Target: Abh, a transition state regulator from Bacillales.

Target sequence: MKSTGVVKKIDPIGRITIPSKLRRAIDVELKDPVELYTEKDIIILKKYEPIHTCIITGEESEKNLKISDDVILSPKGASIILEEIRERF

Starting minibinder: GRSPADRLGALFARFARLPGQAGPRLAALFVSLLARRAGISEEEAEERIAAELSGRNRRIFRRMVRAQRENPSEPSREERRLLASLQ

The two are predicted to dock like this:
């Protein structure tokens, strides 16, 4: 674990601003969801990356491709489409 | 269905039952993948797919393609990668 040299105060309603340099370092944009963990006296803030489920096969994997907001395909799901094209066309 | 033609129709019928815009987007993806693989226009690809479908499933397919055409979007980076893999 390495200090960033950044020191911040928690404000009167419990908020803390994450500097833009730190947000960029973990690939987090404004309005992106983050997940909070605790470990003893440490709060860990990570980019929230839900497990994406293939809409064709139901597989949950980090290898899945997000084609669009509505369409996530596993490699096997994409293969179903490609093989149908190959067999017919 | 049990025949190869029924399998393709069942696939598009399954796409049509998906929530939101997933069905139209999958149908459009199928058209784009065929067009790229065969080196033809998307219009030609649509007609080739329609020719392989029975009347009901053909109407389902064309309805989804029309729906995506009315709500177009640029391909995502992941979609472009998938299309590029067809060489």
């Amino acid at each position: 674990m390495k200090s960033t040299g950044v020191v911040k105060k928690i404000d009167p309603i419990g908020r803390i601003t994450i500097p833009s340099k730190l947000r960029r370092a973990i690939d987090v944009e404004l309005k992106d969801p983050v997940e909070l963990y605790t470990e003893k006296d440490i709060i860990i803030l990570k980019k929230y990356e839900p497990i994406h489920t293939c809409i064709i096969t139901g597989e949950e994997s980090e290898k899945n491709l997000k084609i669009s907001d509505d369409v996530i395909l596993s490699p096997k799901g994409a293969s179903i489409i490609l093989e149908e094209i190959r067999e017919r066309f | 269905g049990r025949s190869p033609a029924d399998r393709l129709g069942a696939l598009f019928a399954r796409f049509a039952r998906l929530p939101g815009q997933a069905g139209p987007r999958l149908a459009a993806l199928f058209v784009s993948l065929l067009a790229r693989r065969a080196g033809i226009s998307e219009e030609e690809a649509e007609e080739r797919i329609a020719a392989e479908l029975s009347g009901r499933n053909r109407r389902i397919f064309r309805r989804m393609v029309r729906a995506q055409r009315e709500n177009p979007s640029e391909p995502s980076r992941e979609e472009r990668r998938l299309l590029a893999s067809l060489q």

All structures and outcomes here are model predictions, and none has been measured.

## Design 1: E78D

Binder Glu78, in helix 5, lies against the target's strand residues Leu65 and Lys66. Verdict on E78D: predicted to stabilize binding. Asp78 keeps the Leu65 contact and hydrogen-bonds to the Lys66 backbone, probably because the shorter side chain holds its carboxylate at a suitable distance. This design becomes the current lead.

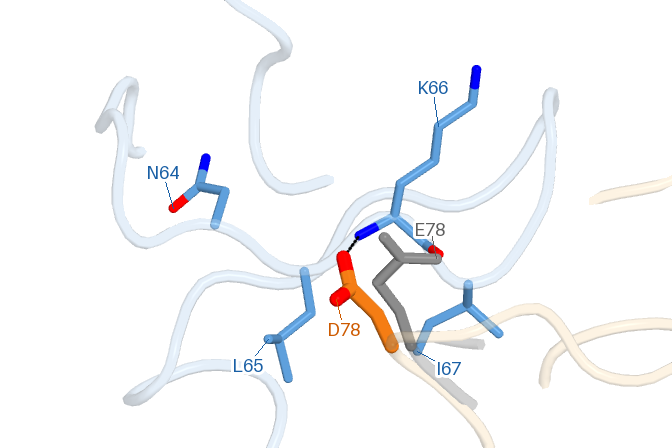
E78D beside target Leu65 and Lys66, with the old side chain gray, the new one orange and target residues blue. Each close-up shows one of several predicted models, with close polar atoms joined by dashes; only those that persist from model to model count as bonds in the text.

## Design 2: L26V + A38L

In binder helix 2, Leu26 touches target Val71 and Leu73, while Ala38 has no steady partner. Should the binder carry L26V + A38L, its affinity is expected to rise. Val26 trades Leu73 for Ile55, and Leu38 grazes target Phe89. Either hydrophobic adjustment could be responsible, and both join the current lead.

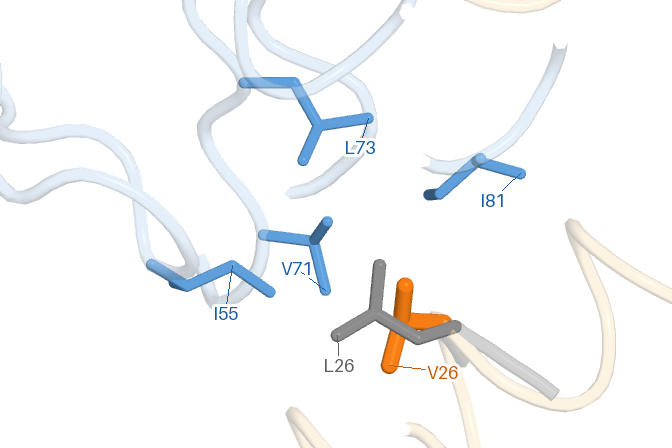
L26V among target Ile55, Val71, Leu73 and Ile81.

## Design 3: R7V + L11M + F15S + E52A

Binder Arg7 forms salt bridges with target Glu84 and Glu87, Leu11 has no steady contact, Phe15 meets Ile56, and Glu52 meets Arg88 and Phe89. With all four swapped, binding drops sharply, per model. No reliable pose emerges. Losing charge pairing and an aromatic ring together may be too much. The swaps are dropped.

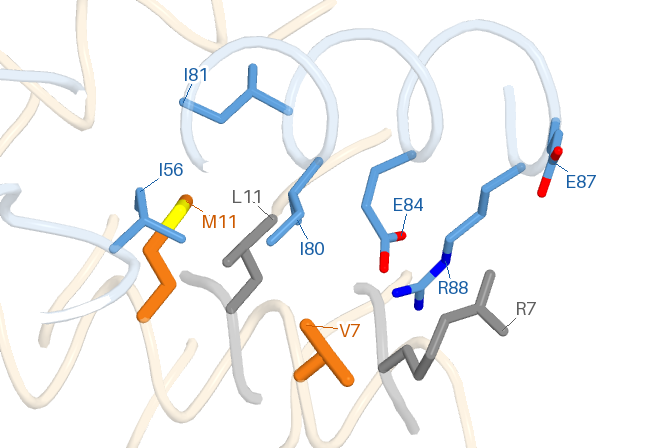
R7V and L11M near target Glu84, Glu87 and Arg88.

## Design 4: D78E

Binder Asp78 touches target Leu65 and Lys66 and bonds to the Lys66 backbone. Following D78E, the binder is predicted to bind far more weakly. Glu78 still touches Lys66 but loses the hydrogen bond and Leu65. The charge is unchanged, so length is the likely cause. Asp78 stays.

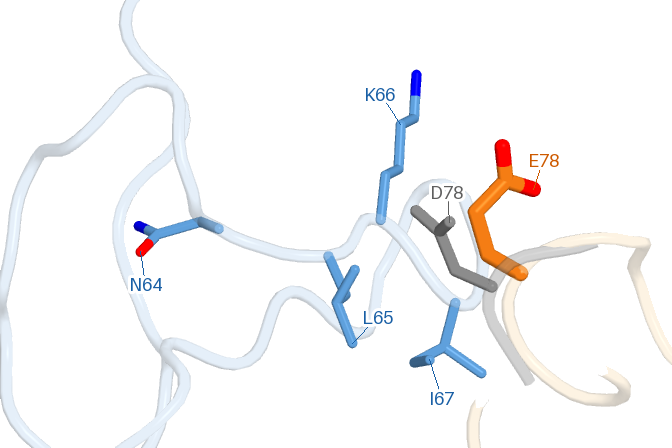
D78E beside target Leu65 and Lys66.

## Design 5: Q21L + F30M

The backbone of binder loop residue Gln21 bonds to target Asp70, and Phe30 in helix 2 rests on the target helix at Ile81, Glu84 and Ile85. Verdict on the pair: destabilizing for predicted binding. Leu21 only brushes Asp70, and Met30 loses Glu84. Either loss could matter, and neither swap is kept.

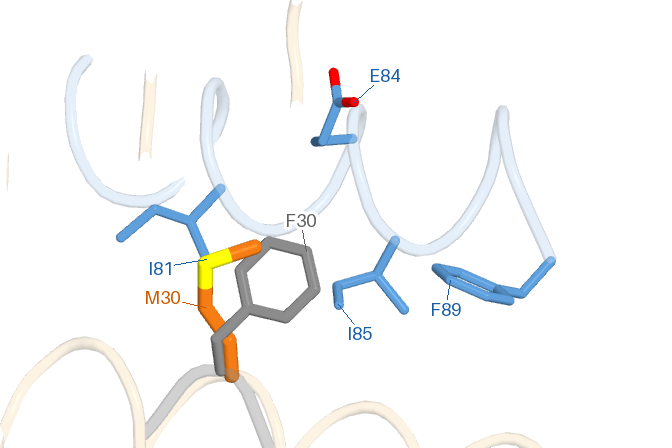
F30M facing target Ile81, Glu84, Ile85 and Phe89.

## Design 6: A5I + L18A + Q21P + D78E

Binder Ala5 grazes target Arg88, Leu18 touches Ile55, Gln21 bonds to Asp70, and Asp78 bonds to Lys66. With these swaps, expected affinity falls steeply. The model cannot place the binder with confidence. D78E was very costly alone and may suffice to explain this. The current lead stands.

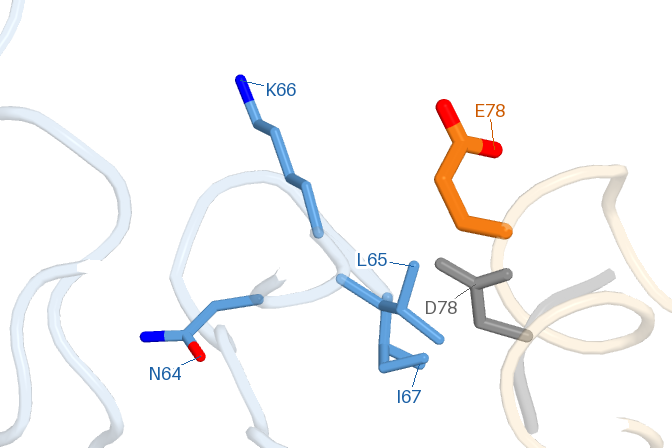
D78E near target Leu65, Lys66 and Ile67.

## Design 7: E79Q

Binder Glu79, in helix 5, sits against target Ile67. With E79Q, binding drops, per model. Gln79 keeps that contact, but binder Arg25 leaves target Ser68 and Val71 for a salt bridge with Asp70. The acid may help position Arg25, so its role could be indirect. Glu79 stays.

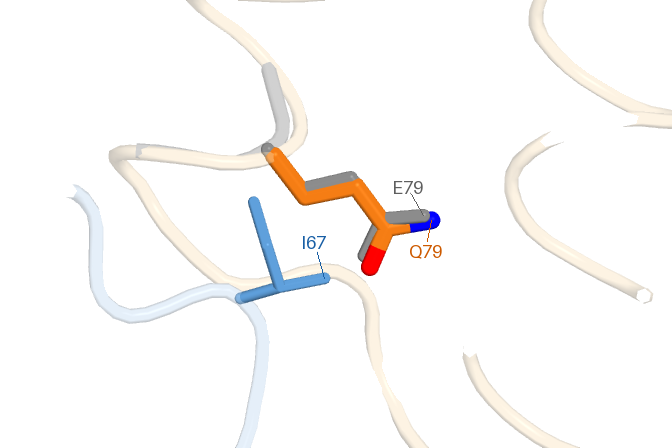
E79Q beside target Ile67.

## Design 8: P4R + L18F + Q21N + V26L

Binder Pro4 and Gln21 make backbone hydrogen bonds to target Arg88 and Asp70, respectively. Leu18 touches Ile55, and Val26 touches Ile55 and Val71. Following these swaps, the binder is predicted to bind more strongly.

Arg4 has no steady contact, Phe18 covers Ile55, Asn21 keeps the Asp70 bond, and Leu26 retains Val71. Binder Phe30 also reaches target Phe89. Better hydrophobic coverage is plausible, but no single swap can take the credit. All four enter the current lead.

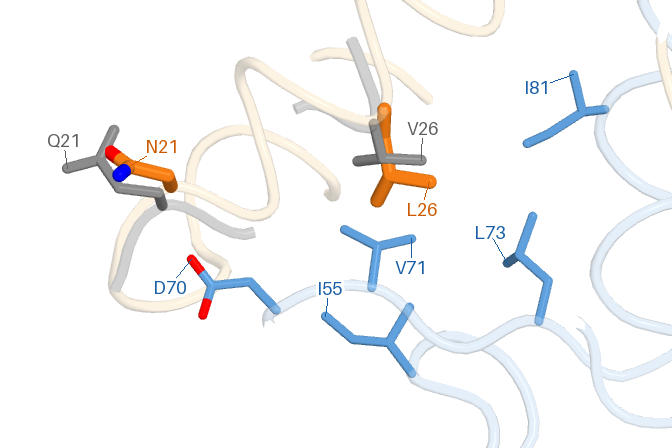
V26L and Q21N near target Ile55, Asp70 and Val71.

## Design 9: F30M

Binder Phe30 now spans target Ile81, Glu84, Ile85 and Phe89. Verdict on F30M alone: predicted to destabilize binding. Met30 holds only the isoleucines, and binder Leu33 slips off Ile85. With these neighbors, a broad ring seems to cover the helix better than a flexible chain. Phe30 stays.

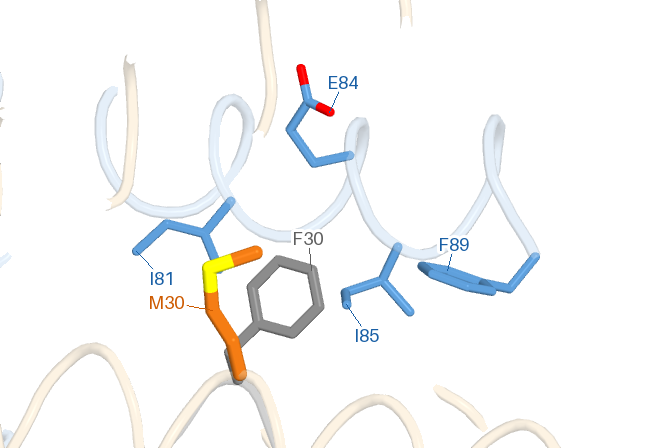
F30M against target Ile81, Glu84, Ile85 and Phe89.

## Design 10: R25Q

Binder Arg25, in helix 2, lies along target Ile67, Ser68 and Val71 and bonds to the Ile67 backbone. Should the binder carry R25Q, its predicted affinity falls. Gln25 bonds to Ser68 and the Asp70 backbone and keeps Val71, but leaves Ile67. The new bonds apparently cannot replace arginine's reach and charge. Arg25 stays.

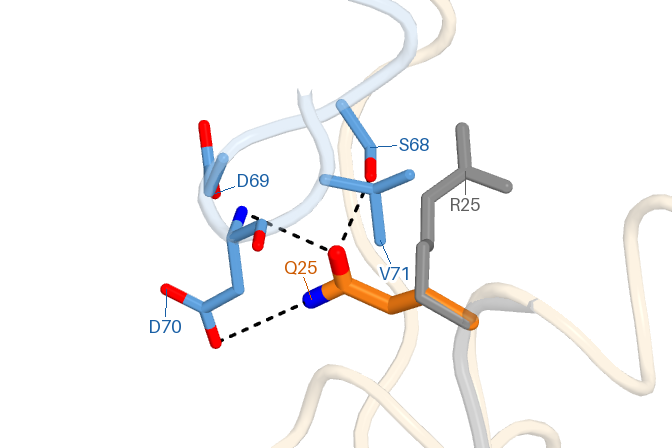
R25Q near target Ser68, Asp70 and Val71, with the old binder laid onto the new pose.

## Design 11: A22I + R25T + F30Y + R48A

Binder Ala22 skims target Ile55, Asp70 and Val71, and Arg48 skims Phe89. Arg25 follows the Ile67 strand, while Phe30 covers the helix around Ile85. With all four swapped, modelled binding drops sharply. There is no dependable pose. Threonine's short reach or tyrosine's hydroxyl on a hydrophobic patch could contribute. None is kept.

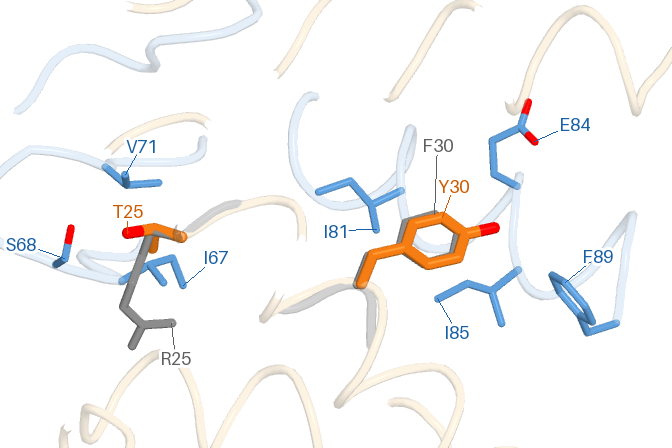
F30Y and R25T near target Ile67, Val71, Ile81 and Ile85.

## Design 12: R48M + S76Y

Binder Arg48, in helix 3, grazes target Phe89, and loop residue Ser76 bonds to the backbone of Lys66 and Ile67. Following R48M + S76Y, the binder is expected to bind more weakly. Met48 settles against Phe89, while Tyr76 touches Ile67 without the hydrogen bonds. A small hydroxyl side chain probably suits this strand edge better, though the swaps are not separated. Both are dropped.

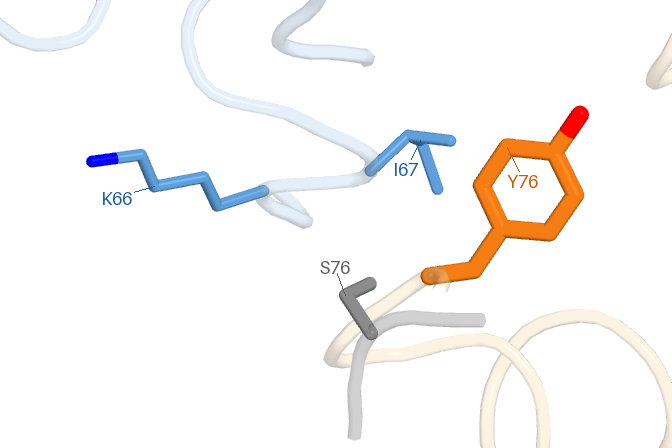
S76Y beside target Lys66 and Ile67.

## Design 13: L86V

Binder Leu86, near the end of helix 5, touches target Leu82. Verdict on L86V: stabilizing for predicted binding. Val86 only brushes that leucine, and binder Asn21 and Arg37 lose their hold on target Asp70 and Arg86. The contacts do not explain the gain. This design becomes the current lead.

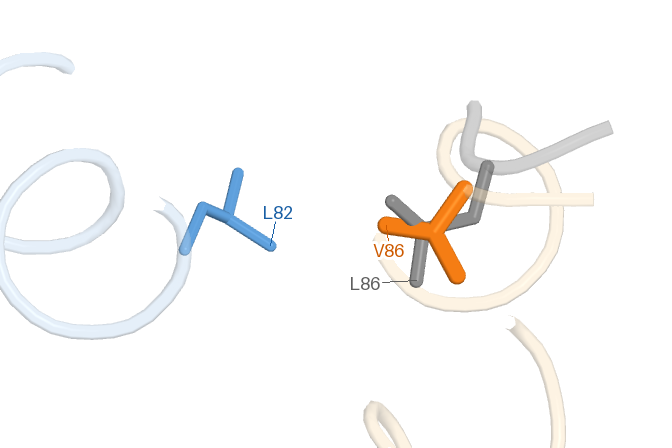
L86V beside target Leu82.

## Design 14: R14A + S76N + L82A + V86Y

Binder Arg14 bonds to the backbone of target Ile56, and Ser76 to that of Lys66 and Ile67. Binder Leu82 meets target Leu65 and Ala78, while Val86 grazes the target's own Leu82. With these swaps, expected affinity plunges. No trustworthy pose remains. The alanines remove polar and hydrophobic anchors, a plausible but unisolated cause. The current lead stands.

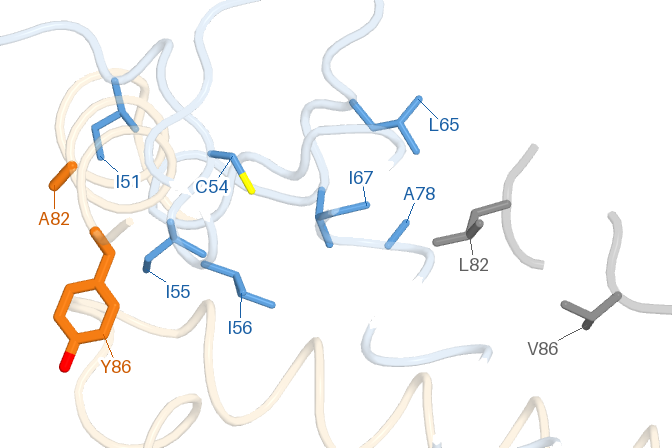
L82A and V86Y near target Leu65, Ile67 and Ala78, with the variant laid onto the earlier design's pose.

## Design 15: Q68N

Binder Gln68, in helix 4, has no steady target contact. With Q68N, binding holds about steady, per model. Asn68 is also away from the interface, which likely explains the tolerance. Binder Arg25 loses its bond to the target's Ile67 backbone at no evident cost. The swap is not adopted.

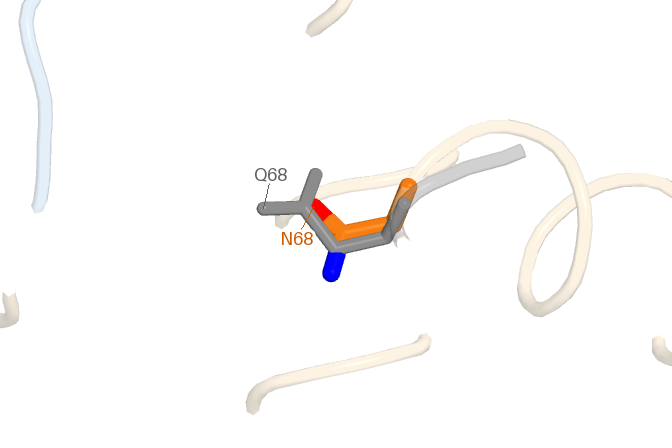
Q68N, with no target residue close enough to draw.

## Design 16: L34A

Binder Leu34, in helix 2, touches target Phe89. Following L34A, the binder is predicted to bind about as strongly as before. Ala34 still reaches Phe89, and binder Arg37 gains target Ile85, although some packing elsewhere is lost. Bulk seems unnecessary here. The current lead keeps Leu34.

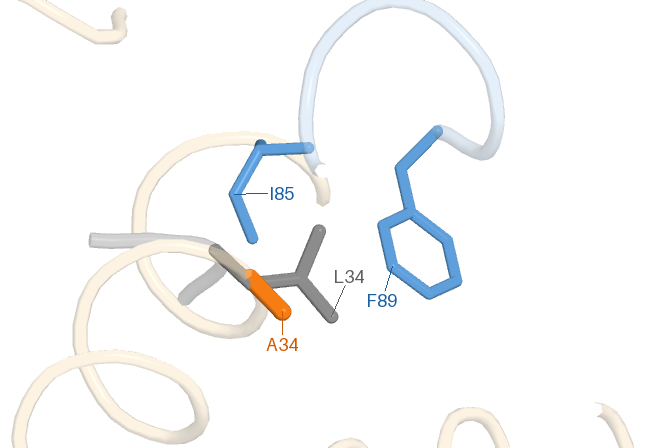
L34A near target Ile85 and Phe89.

## Design 17: F30M + L34A

Binder Phe30 spans target Ile81, Glu84, Ile85 and Phe89, and Leu34 shares Phe89. Verdict on the pair: roughly neutral for predicted binding. Met30 again holds only the isoleucines, and Ala34 keeps Phe89. The earlier cost of F30M does not appear. A smaller neighbor may give methionine room, but the contacts do not show why. Neither swap is adopted.

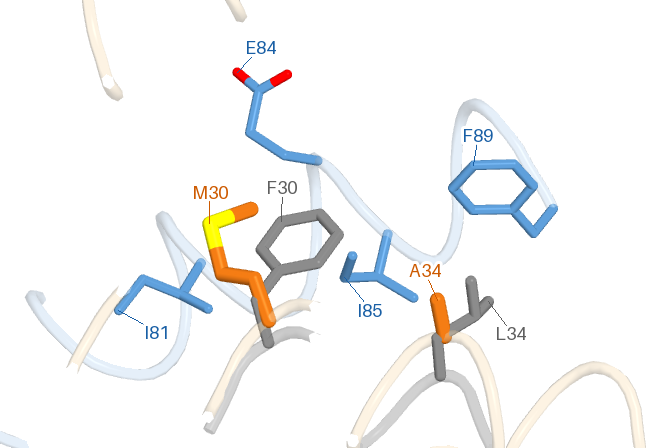
F30M and L34A facing target Ile81, Glu84, Ile85 and Phe89.

## Design 18: A5Y + N21R + R48Y + I49L

Binder Ala5, Asn21 and Arg48 lightly touch target Arg88, Asp70 and Phe89, respectively, and Ile49 rests on Phe89. Should the binder carry these swaps, its affinity is expected to fall.

Tyr5 still only grazes Arg88, the Arg21 backbone bonds to Asp70, and Tyr48 and Leu49 both meet Phe89. Meanwhile binder Leu8, Phe15 and Arg25 lose packing against target Glu84, Ile81 and Ile67. Gains at the rim may come at the center's expense. The swaps are dropped.

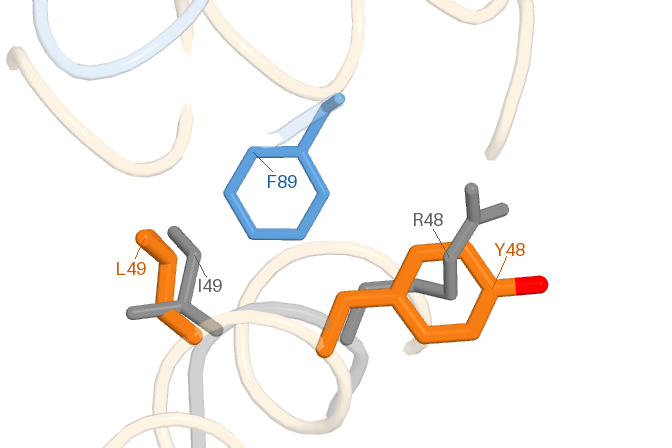
I49L and R48Y around target Phe89.

## Design 19: L11S + L26A + L29F + L34I

Binder Leu11 touches target Glu84, Leu26 touches Val71 and Leu73, Leu29 touches Ile67, and Leu34 touches Phe89. With all four swapped, binding drops steeply, per model. The pose is too uncertain to read. Serine and alanine may leave gaps, or Phe29 may crowd the strand. None is kept.

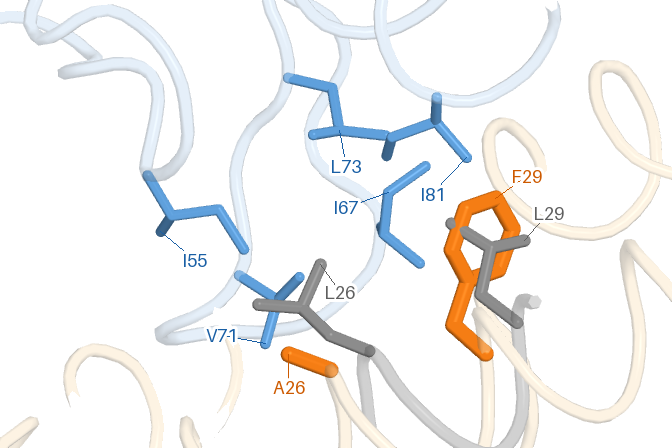
L26A and L29F near target Ile67, Val71 and Leu73.

## What the predictions favor

The best overall is design 13, predicted to bind far better than the start. It carries P4R + L18F + Q21N + A38L + E78D + L86V, with Leu26 restored.

Final sequence: GRSRADRLGALFARFARFPGNAGPRLAALFVSLLARRLGISEEEAEERIAAELSGRNRRIFRRMVRAQRENPSEPSRDERRLLASVQ

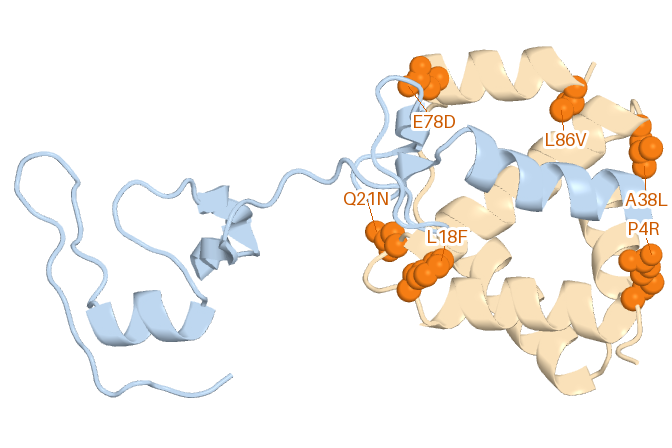
The final complex, with the target pale blue, the binder pale orange and side chains that differ from the start as orange spheres.

Along the target's Leu65–Ile67 strand, the predictions favor short polar side chains that bond to the backbone: aspartate at binder position 78 and, less directly tested, serine at 76. Beside them, they prefer charged Arg25 and Glu79 to glutamine.

The target's hydrophobic face, including Ile55, Val71, Leu73, Ile81, Leu82, Ile85 and Phe89, is covered by nonpolar binder residues such as Phe15, Phe18, Leu26, Phe30, Leu33 and Ile49. Position 30 favors phenylalanine, with methionine matching it only alongside Ala34. Position 34 can be small, and valine is preferred to leucine at 86.

At the rim, binder Arg7 pairs with target Glu84 and Glu87, Glu52 with Arg88, and Arg14 bonds to the Ile56 backbone, although none was swapped alone.

The predictions argue against lengthening Asp78, neutralizing positions 25 or 79, and replacing several anchors at once. Extra packing around target Phe89 is no guarantee of stronger predicted binding.